# Reshaping a minibinder's interface with Neisseria RapZ

The target was the RNase adapter RapZ from Neisseria, possibly just one domain of it: MKIVLISGLSGSGKSVALKLLEDLGYYCVDNLPIKLLPDLVAYHAESSEVTQLGISIDIRSRIDIKEAQTQIQALREQGHEVEILFLEAEEGVLVRRFSETRRSHPLSGQTLTLLESLQQEKTWLFPLREAAYCIDTSKMNAQQLHHTVQQWLKHERQGLLVILESFVFKYGVPSNVDFLF

The starting design was a 92-residue minibinder: HHRLTFGQALLILVQRRARQKGVPASSLSRAAGRRAFAESLSPAELEYYREIIEQLMEFRRENADDPELNSPELQAIYDFFEALLDEIRAAQ

The predicted pose of the binder on its target:
Amino acid sequence: MKIVLISGLSGSGKSVALKLLEDLGYYCVDNLPIKLLPDLVAYHAESSEVTQLGISIDIRSRIDIKEAQTQIQALREQGHEVEILFLEAEEGVLVRRFSETRRSHPLSGQTLTLLESLQQEKTWLFPLREAAYCIDTSKMNAQQLHHTVQQWLKHERQGLLVILESFVFKYGVPSNVDFLF
Amino acid sequence: HHRLTFGQALLILVQRRARQKGVPASSLSRAAGRRAFAESLSPAELEYYREIIEQLMEFRRENADDPELNSPELQAIYDFFEALLDEIRAAQ
Repeated sequence: MKIVLISGLSGSGKSVALKLLEDLGYYCVDNLPIKLLPDLVAYHAESSEVTQLGISIDIRSRIDIKEAQTQIQALREQGHEVEILFLEAEEGVLVRRFSETRRSHPLSGQTLTLLESLQQEKTWLFPLREAAYCIDTSKMNAQQLHHTVQQWLKHERQGLLVILESFVFKYGVPSNVDFLF
Repeated sequence: HHRLTFGQALLILVQRRARQKGVPASSLSRAAGRRAFAESLSPAELEYYREIIEQLMEFRRENADDPELNSPELQAIYDFFEALLDEIRAAQ
């Protein structure tokens, strides 16, 4: 099964990326706690009706990050194709986006400002970011983010297609590029 | 239809687990069914569901002002999980 995990800084555009996946026919779940991921994958694997999952994961602690890393490894060992999309933006851009929506940061408490909460979130998410395809949304509108994610998904397919074409040309079989992927 | 929230996904997974435990998913709408489900769970499973349902309640509070996350359908799901959480805590 193909699984696209969406992570990133709060306010970076994760909902827009998830909407693109939904429009491309992915079965989508928003704000999923990482602890539910194995059961959700197993549920869909049983039916065989769902082949592509788009999941916006909700990470709230360092414990969640360790669990995410363990589960991603386990899913890949089970034969699932797991890709991570990480969205980010400059702190000033994120602060402005929160101001416009009147939404609280999930990590905000009595002792943390919005800026401090964003910085703490960035620190916690660093290990996941290092394993992900990263998109800086600072200067993007929703349509531009849509195109960037769509191009990323096409590059994944083109990379596979290019490998198959190189092998085919080396061994002299007819081109079926339109039929492969 | 192609997109679920946290609460909707959790409801589907709880219904699946109830069927695996021999508890009819339809019985979960009643206190006796919720109690039977909680009583069917191992201590590790009870802790797992307690933690996740508590996280769902926190998510509800954080998004109290978002109409898309507080529809009448989602309110019923939140109320269900509040009641189920009581049974899980009683079984621990």

All structures and effects on binding came from prediction, so they are presumably reasonable guesses and were never measured.

At the site, a short binder strand paired with the target's backbone at Cys28 and Asp30. The binder's first helix lay against a target helix bearing Leu36, Asp39, Leu40, Tyr43 and Glu46. Its fourth helix ran past the target's Lys35, Leu36 and Pro33 toward Arg60. Each round applied substitutions to the best design so far.

## Around the target's Lys35 and Leu36

Round 1 changed the binder's Ile52 to Asn and Gln55 to Arg, which sharply lowered predicted affinity from the starting baseline. Ile52 had rested against target Lys35 and Leu36, and Gln55 against target Pro33. The variant could not be placed reliably, so its contacts were unknown, and it was dropped.

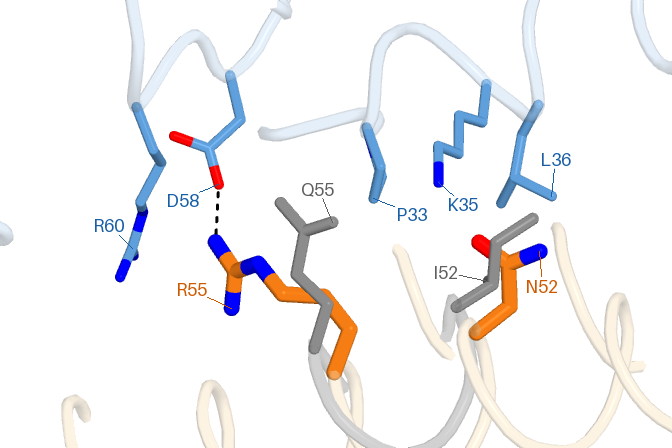
Binder Ile52 to Asn and Gln55 to Arg, with old side chains gray, new ones orange, and target Pro33, Lys35, Leu36, Asp58 and Arg60 blue. Throughout, dashed lines are the polar contacts of just the one model drawn; only those that persist from model to model count as bonds in the text.

In round 2, the binder with Ile52 to Asn and Leu74 to Gln was expected to bind far less avidly than the start. Leu74, in the fifth helix, had made no lasting contact with the target. Again no dependable binding arrangement emerged, leaving the effects of the two substitutions unresolved.

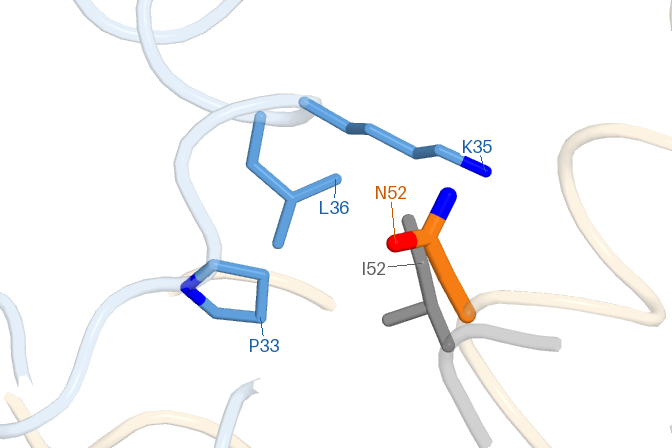
Binder Ile52 to Asn beside target Pro33, Lys35 and Leu36.

With Leu4 to Val and Ile52 to Gln in round 3, the binder was expected to bind much less tightly. Val4 preserved the strand's contacts. Gln52 still touched target Leu36 but no longer Lys35, and binder Arg17 lost its salt bridge to target Asp39. These losses may have contributed, although neither substitution was tested alone.

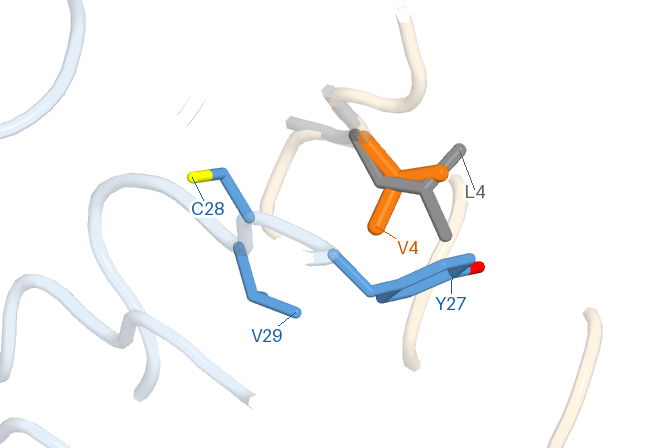
Binder Leu4 to Val beside target Tyr27, Cys28 and Val29.

## The helices around the target's Asp39

Round 4 changed the binder's Leu13 to Asp and Arg17 to His; computed affinity decreased greatly. Leu13 had nestled among target Leu36, Asp39, Leu40 and Tyr43, while Arg17 had paired with Asp39. The variant had no trustworthy placement, plausibly because a carboxylate is costly to bury in a greasy patch beside another acid.

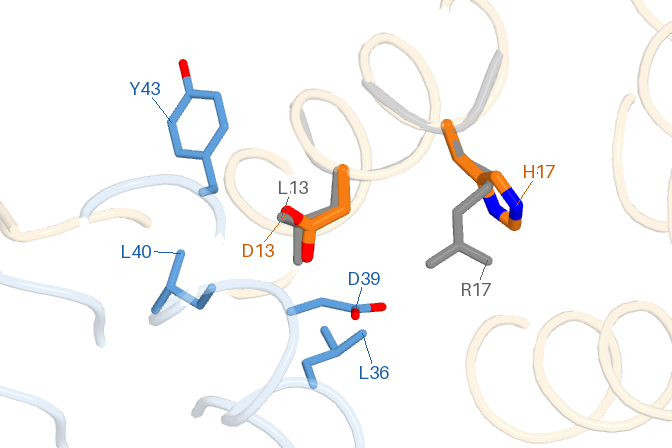
Binder Leu13 to Asp and Arg17 to His, overlaid on the earlier design's pose, with target Leu36, Asp39, Leu40 and Tyr43.

In round 5, binder Tyr48 to Met and Gln55 to Arg appeared to impair predicted binding, so the starting design stayed. Met48 only grazed target Lys35, losing tyrosine's hydrogen bonds to that residue's backbone and to target Asp39. Arg55 formed salt bridges with target Asp58 and Asp64 but approached the positively charged Arg60, and binder Phe6 left target Leu36. The losses seemingly outweighed the gains.

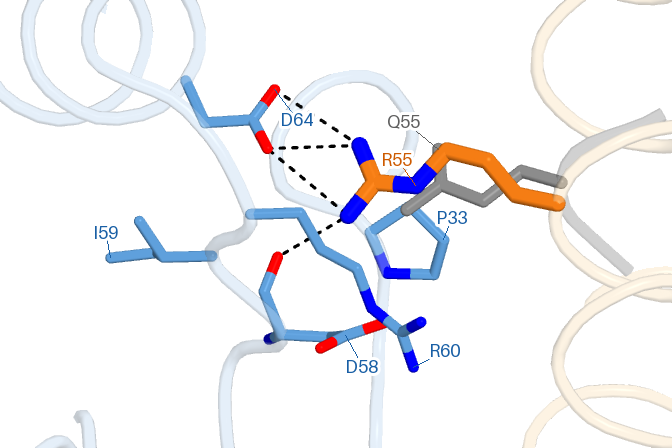
Binder Gln55 to Arg among target Pro33, Asp58, Arg60 and Asp64.

Round 6 combined binder Arg16 to Trp with Ile52 to Asn, which raised predicted affinity above the starting baseline. Both were carried forward. Arg16 had touched target Tyr43 and formed a salt bridge with Glu46. The broad tryptophan ring covered target Asp39, Ala42, Tyr43 and Glu46, hydrogen-bonding to the last. Asn52 kept isoleucine's neighbours, so it could be tolerated. Trp16 was the likelier source of the gain, though it was not isolated.

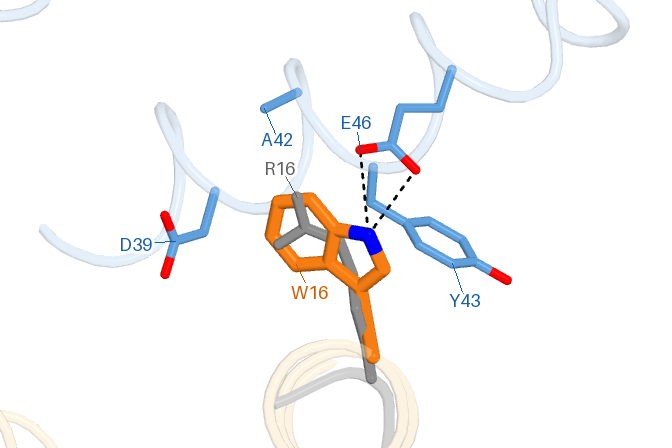
Binder Arg16 to Trp beside target Asp39, Ala42, Tyr43 and Glu46.

In round 7, the binder with Thr5 to Tyr and Trp16 to Tyr was expected to bind far less avidly than the best design so far. Tyr5, in a loop, settled against target Asp30. Tyr16 kept the hydrogen bond to target Glu46 but missed Asp39 and Ala42. Binder Arg3, Leu13 and Arg17 also lost contacts with target Cys28, Tyr43 and Asp39, respectively, suggesting a wider loosening.

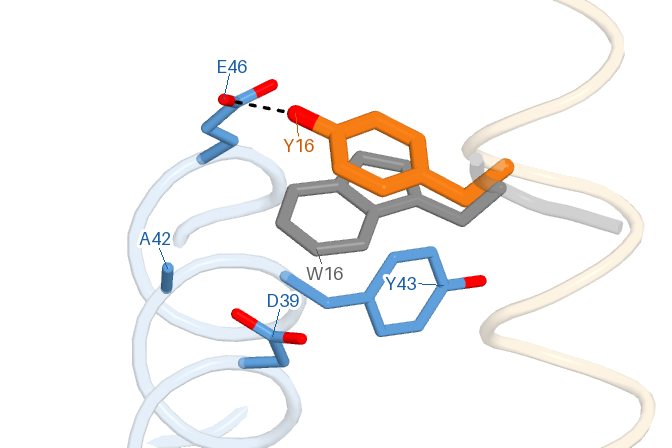
Binder Trp16 to Tyr beside target Asp39, Ala42, Tyr43 and Glu46.

## From the target's Arg60 loop to Leu36

Round 8 changed binder Tyr48 to His and Gln55 to Arg, raising modelled affinity over the best design so far, and both were kept. His48 lay against target Lys35 and retained the hydrogen bond to Asp39 that methionine had lacked. Arg55 touched target Pro33 and Arg60 and paired with Asp64. Binder Trp16 and Arg17 lost contact with target Asp39, and Asn52 with target Lys35. The retained hydrogen bond might explain the contrast with round 5, but the surrounding design had also changed.

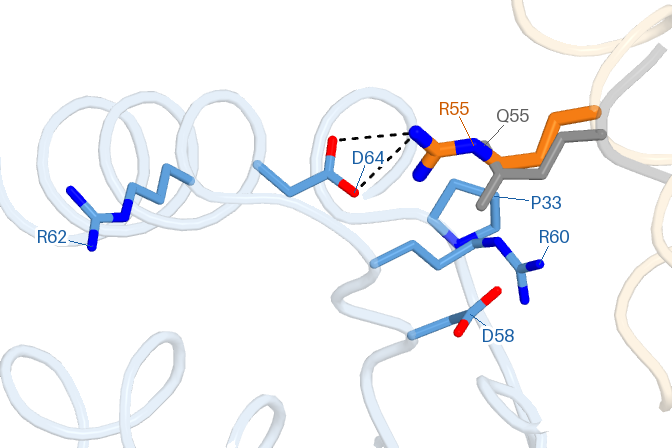
Binder Gln55 to Arg among target Pro33, Asp58, Arg60 and Asp64.

Round 9 changed binder Leu10 to Phe and Leu74 to Gln; predicted affinity increased, making this the best design so far. Phe10 met target Leu36 as leucine had, Gln74 had no steady target partner, and binder Glu51 gained packing against target Lys35. The larger ring may have fitted better, but the contacts did not settle which substitution helped.

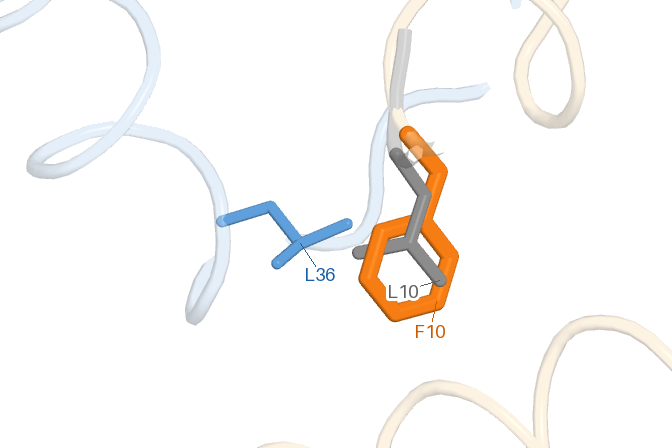
Binder Leu10 to Phe beside target Leu36.

In round 10, binder Phe10 to Trp and Glu51 to Ile appeared to impair modelled binding and were discarded. Trp10 still met target Leu36, while Ile51 touched target Lys35 without glutamate's salt bridge. Either excess ring size or the missing charge could have been responsible.

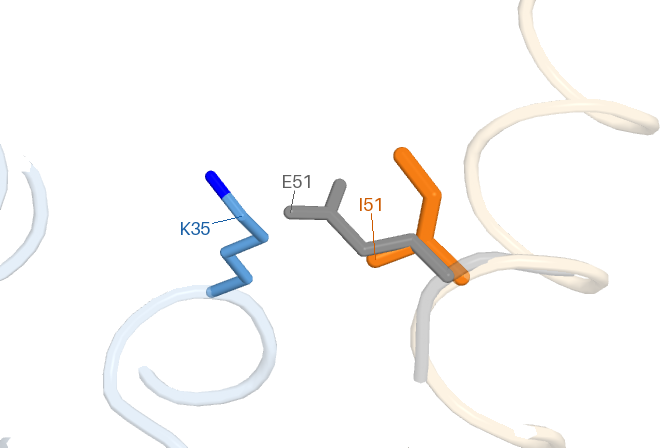
Binder Glu51 to Ile beside target Lys35.

## The paired strands and their neighbours

Round 11 changed binder Arg3 to Gln and Leu13 to Lys, lowering predicted affinity far below that of the best design so far. Arg3 had formed a salt bridge with target Asp30, and Leu13 had sat against target Asp39, Leu40 and Tyr43. No reliable complex emerged. As in round 4, a charge at position 13 was a plausible cause, this time of the opposite sign.

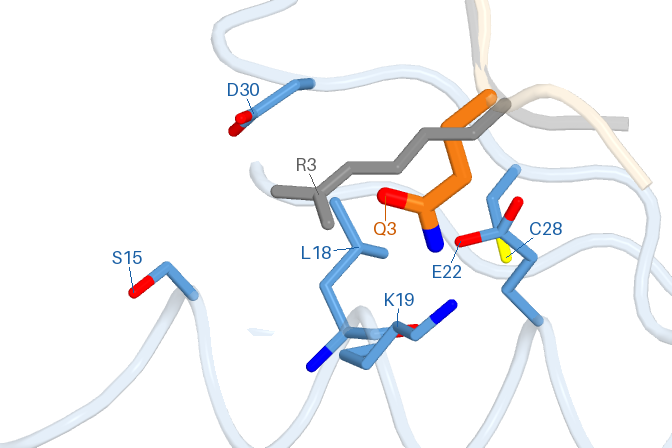
Binder Arg3 to Gln, overlaid on the earlier design's pose, near target Leu18, Glu22, Cys28 and Asp30.

In round 12, the binder with His1 to Tyr and Arg3 to Trp was expected to bind about as avidly as the best design so far, which was retained. Position 1 only brushed the target either way. Trp3 gave up the salt bridge but spread across target Leu18, Lys19, Glu22 and Asp30, perhaps an even trade of charge pairing for packing.

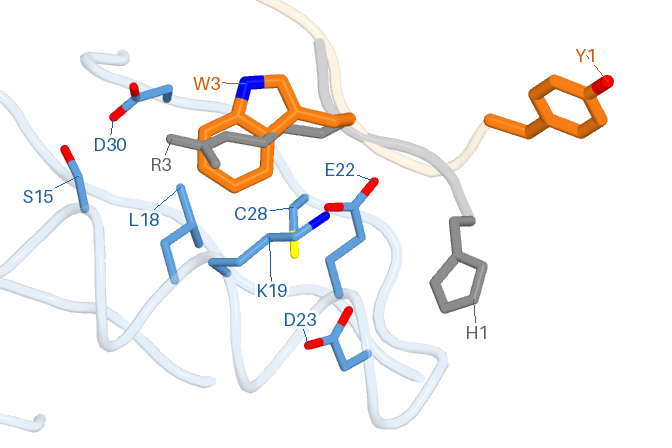
Binder His1 to Tyr and Arg3 to Trp near target Leu18, Lys19, Glu22, Asp23 and Asp30.

With His2 to Val and Glu51 to Ile in round 13, the binder was expected to bind about as tightly, and neither was adopted. Val2 kept the contact with target Tyr27 and the hydrogen bond to Cys28, which uses only backbone atoms. Ile51 again lost the salt bridge to target Lys35, pointing toward Trp10 as the problem in round 10.

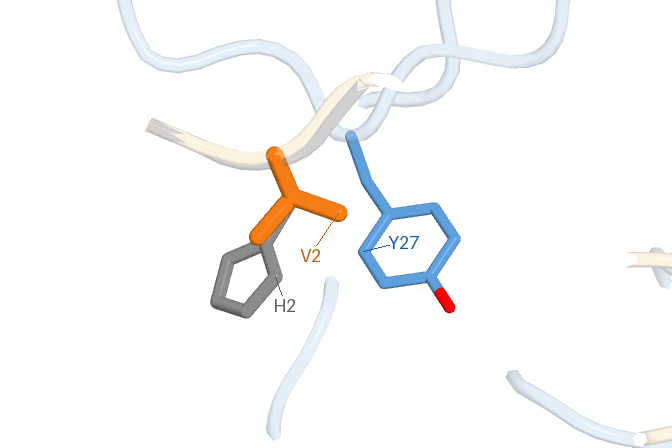
Binder His2 to Val beside target Tyr27.

## Across the centre of the interface

Round 14 changed binder His48 to Met and Asn52 to Ile; computed affinity roughly matched the best design so far, which stayed. Met48 lost the hydrogen bond to target Asp39, while Ile52 reached target Lys35 as well as Leu36. Binder Phe6, Leu13 and Trp16 gained contacts with target Asn31, Leu36 and Asp39, respectively. The extra packing may have offset the lost bond.

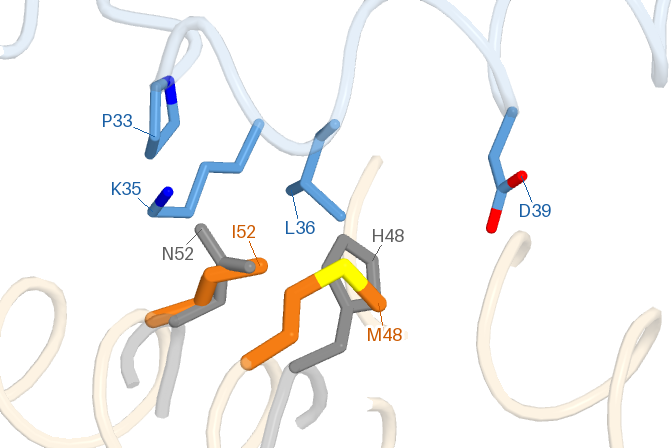
Binder His48 to Met and Asn52 to Ile near target Pro33, Lys35, Leu36 and Asp39.

In round 15, binder Leu4 to Ile and Phe10 to Tyr appeared to impair predicted binding severely. Ile4 kept the strand pairing and added contact with target Val29, and Tyr10 stayed on target Leu36. Binder His48 lost its hydrogen bond to target Asp39, but that hardly explained so large a drop. Branching near the backbone at position 4, shared with round 3's valine, or burial of the tyrosine hydroxyl may have mattered.

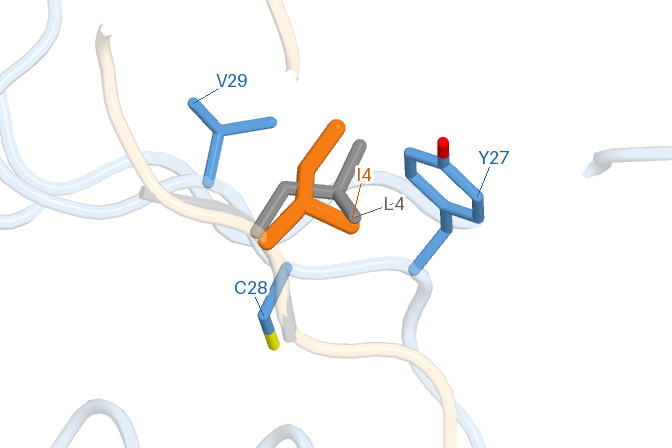
Binder Leu4 to Ile beside target Tyr27, Cys28 and Val29.

Round 16 changed binder Trp16 to Phe and Glu51 to Ala, lowering modelled affinity relative to the best design so far. Phe16 still touched target Tyr43 and Glu46 but missed Ala42 and could not donate tryptophan's hydrogen bond. The short Ala51 no longer held target Lys35. Both losses could have contributed.

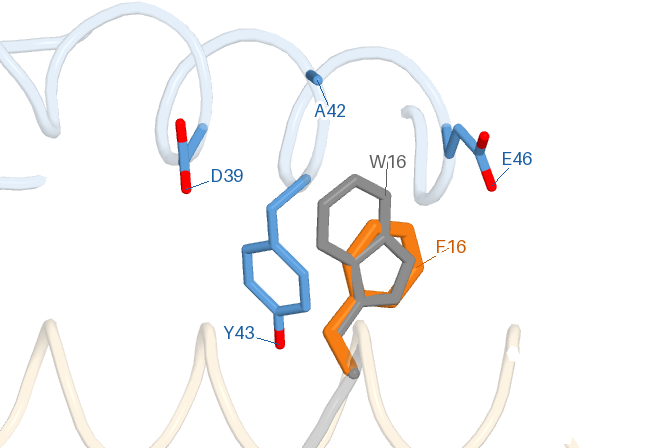
Binder Trp16 to Phe beside target Asp39, Ala42, Tyr43 and Glu46.

In round 17, the binder with Phe6 to Tyr and Arg55 to Lys was expected to bind far less avidly than the best design so far. Tyr6 kept the contacts with target Asp30, Pro33 and Leu36. Arg55 had lain against target Pro33 and Arg60, by now pairing with Asp58, whereas Lys55 merely skimmed Pro33 and Asp64. Lysine's shorter reach or the added hydroxyl may have outweighed a restored salt bridge between binder Arg17 and target Asp39.

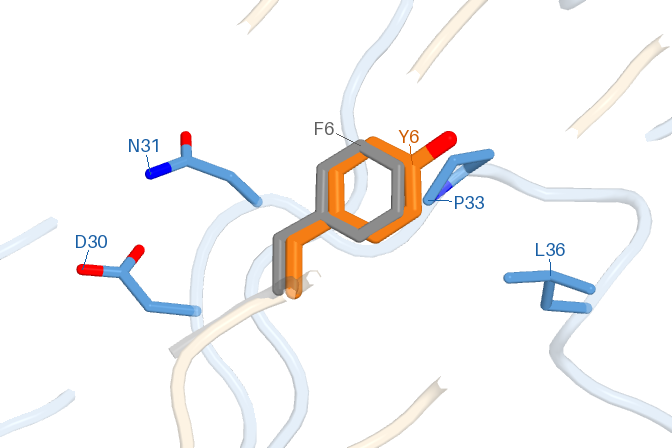
Binder Phe6 to Tyr near target Asp30, Asn31, Pro33 and Leu36.

## The whole interface

The best design overall came from round 9 and was predicted to bind far better than the start. It carried Leu10 to Phe, Arg16 to Trp, Tyr48 to His, Ile52 to Asn, Gln55 to Arg and Leu74 to Gln.

Its sequence was: HHRLTFGQAFLILVQWRARQKGVPASSLSRAAGRRAFAESLSPAELEHYRENIERLMEFRRENADDPELNSPEQQAIYDFFEALLDEIRAAQ

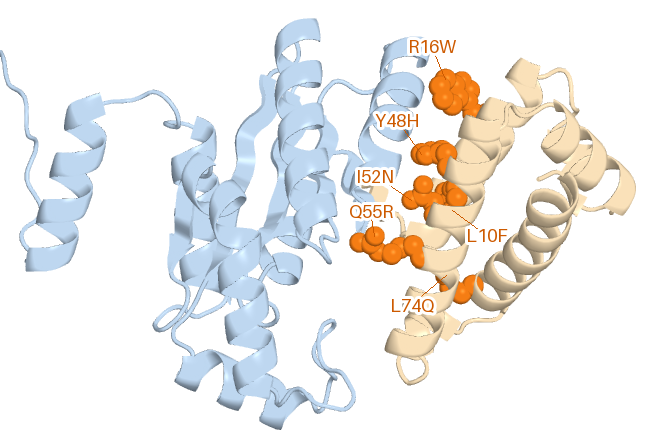
The final complex, with the target pale blue, the binder pale orange and side chains that differ from the start as orange spheres.

Because substitutions came in pairs, the preferences at single positions remained inferences. The predictions favored a binder strand paired with target Cys28 and Asp30, beside a hydrophobic core of binder Leu4, Phe6, Phe10 and Leu13. At binder position 16 they favored tryptophan, which both covered the target helix and hydrogen-bonded to its Glu46. In the fourth helix, they favored Arg55 reaching toward target Asp58 or Asp64, accompanied by either polar His48 and Asn52 or hydrophobic Met48 and Ile52.

Binder positions 1, 2, 3 and 51 looked more forgiving. The predictions argued against either charge at 13, valine or isoleucine at 4, tyrosine at 6 or 10, tryptophan at 10, smaller rings at 16 and lysine at 55.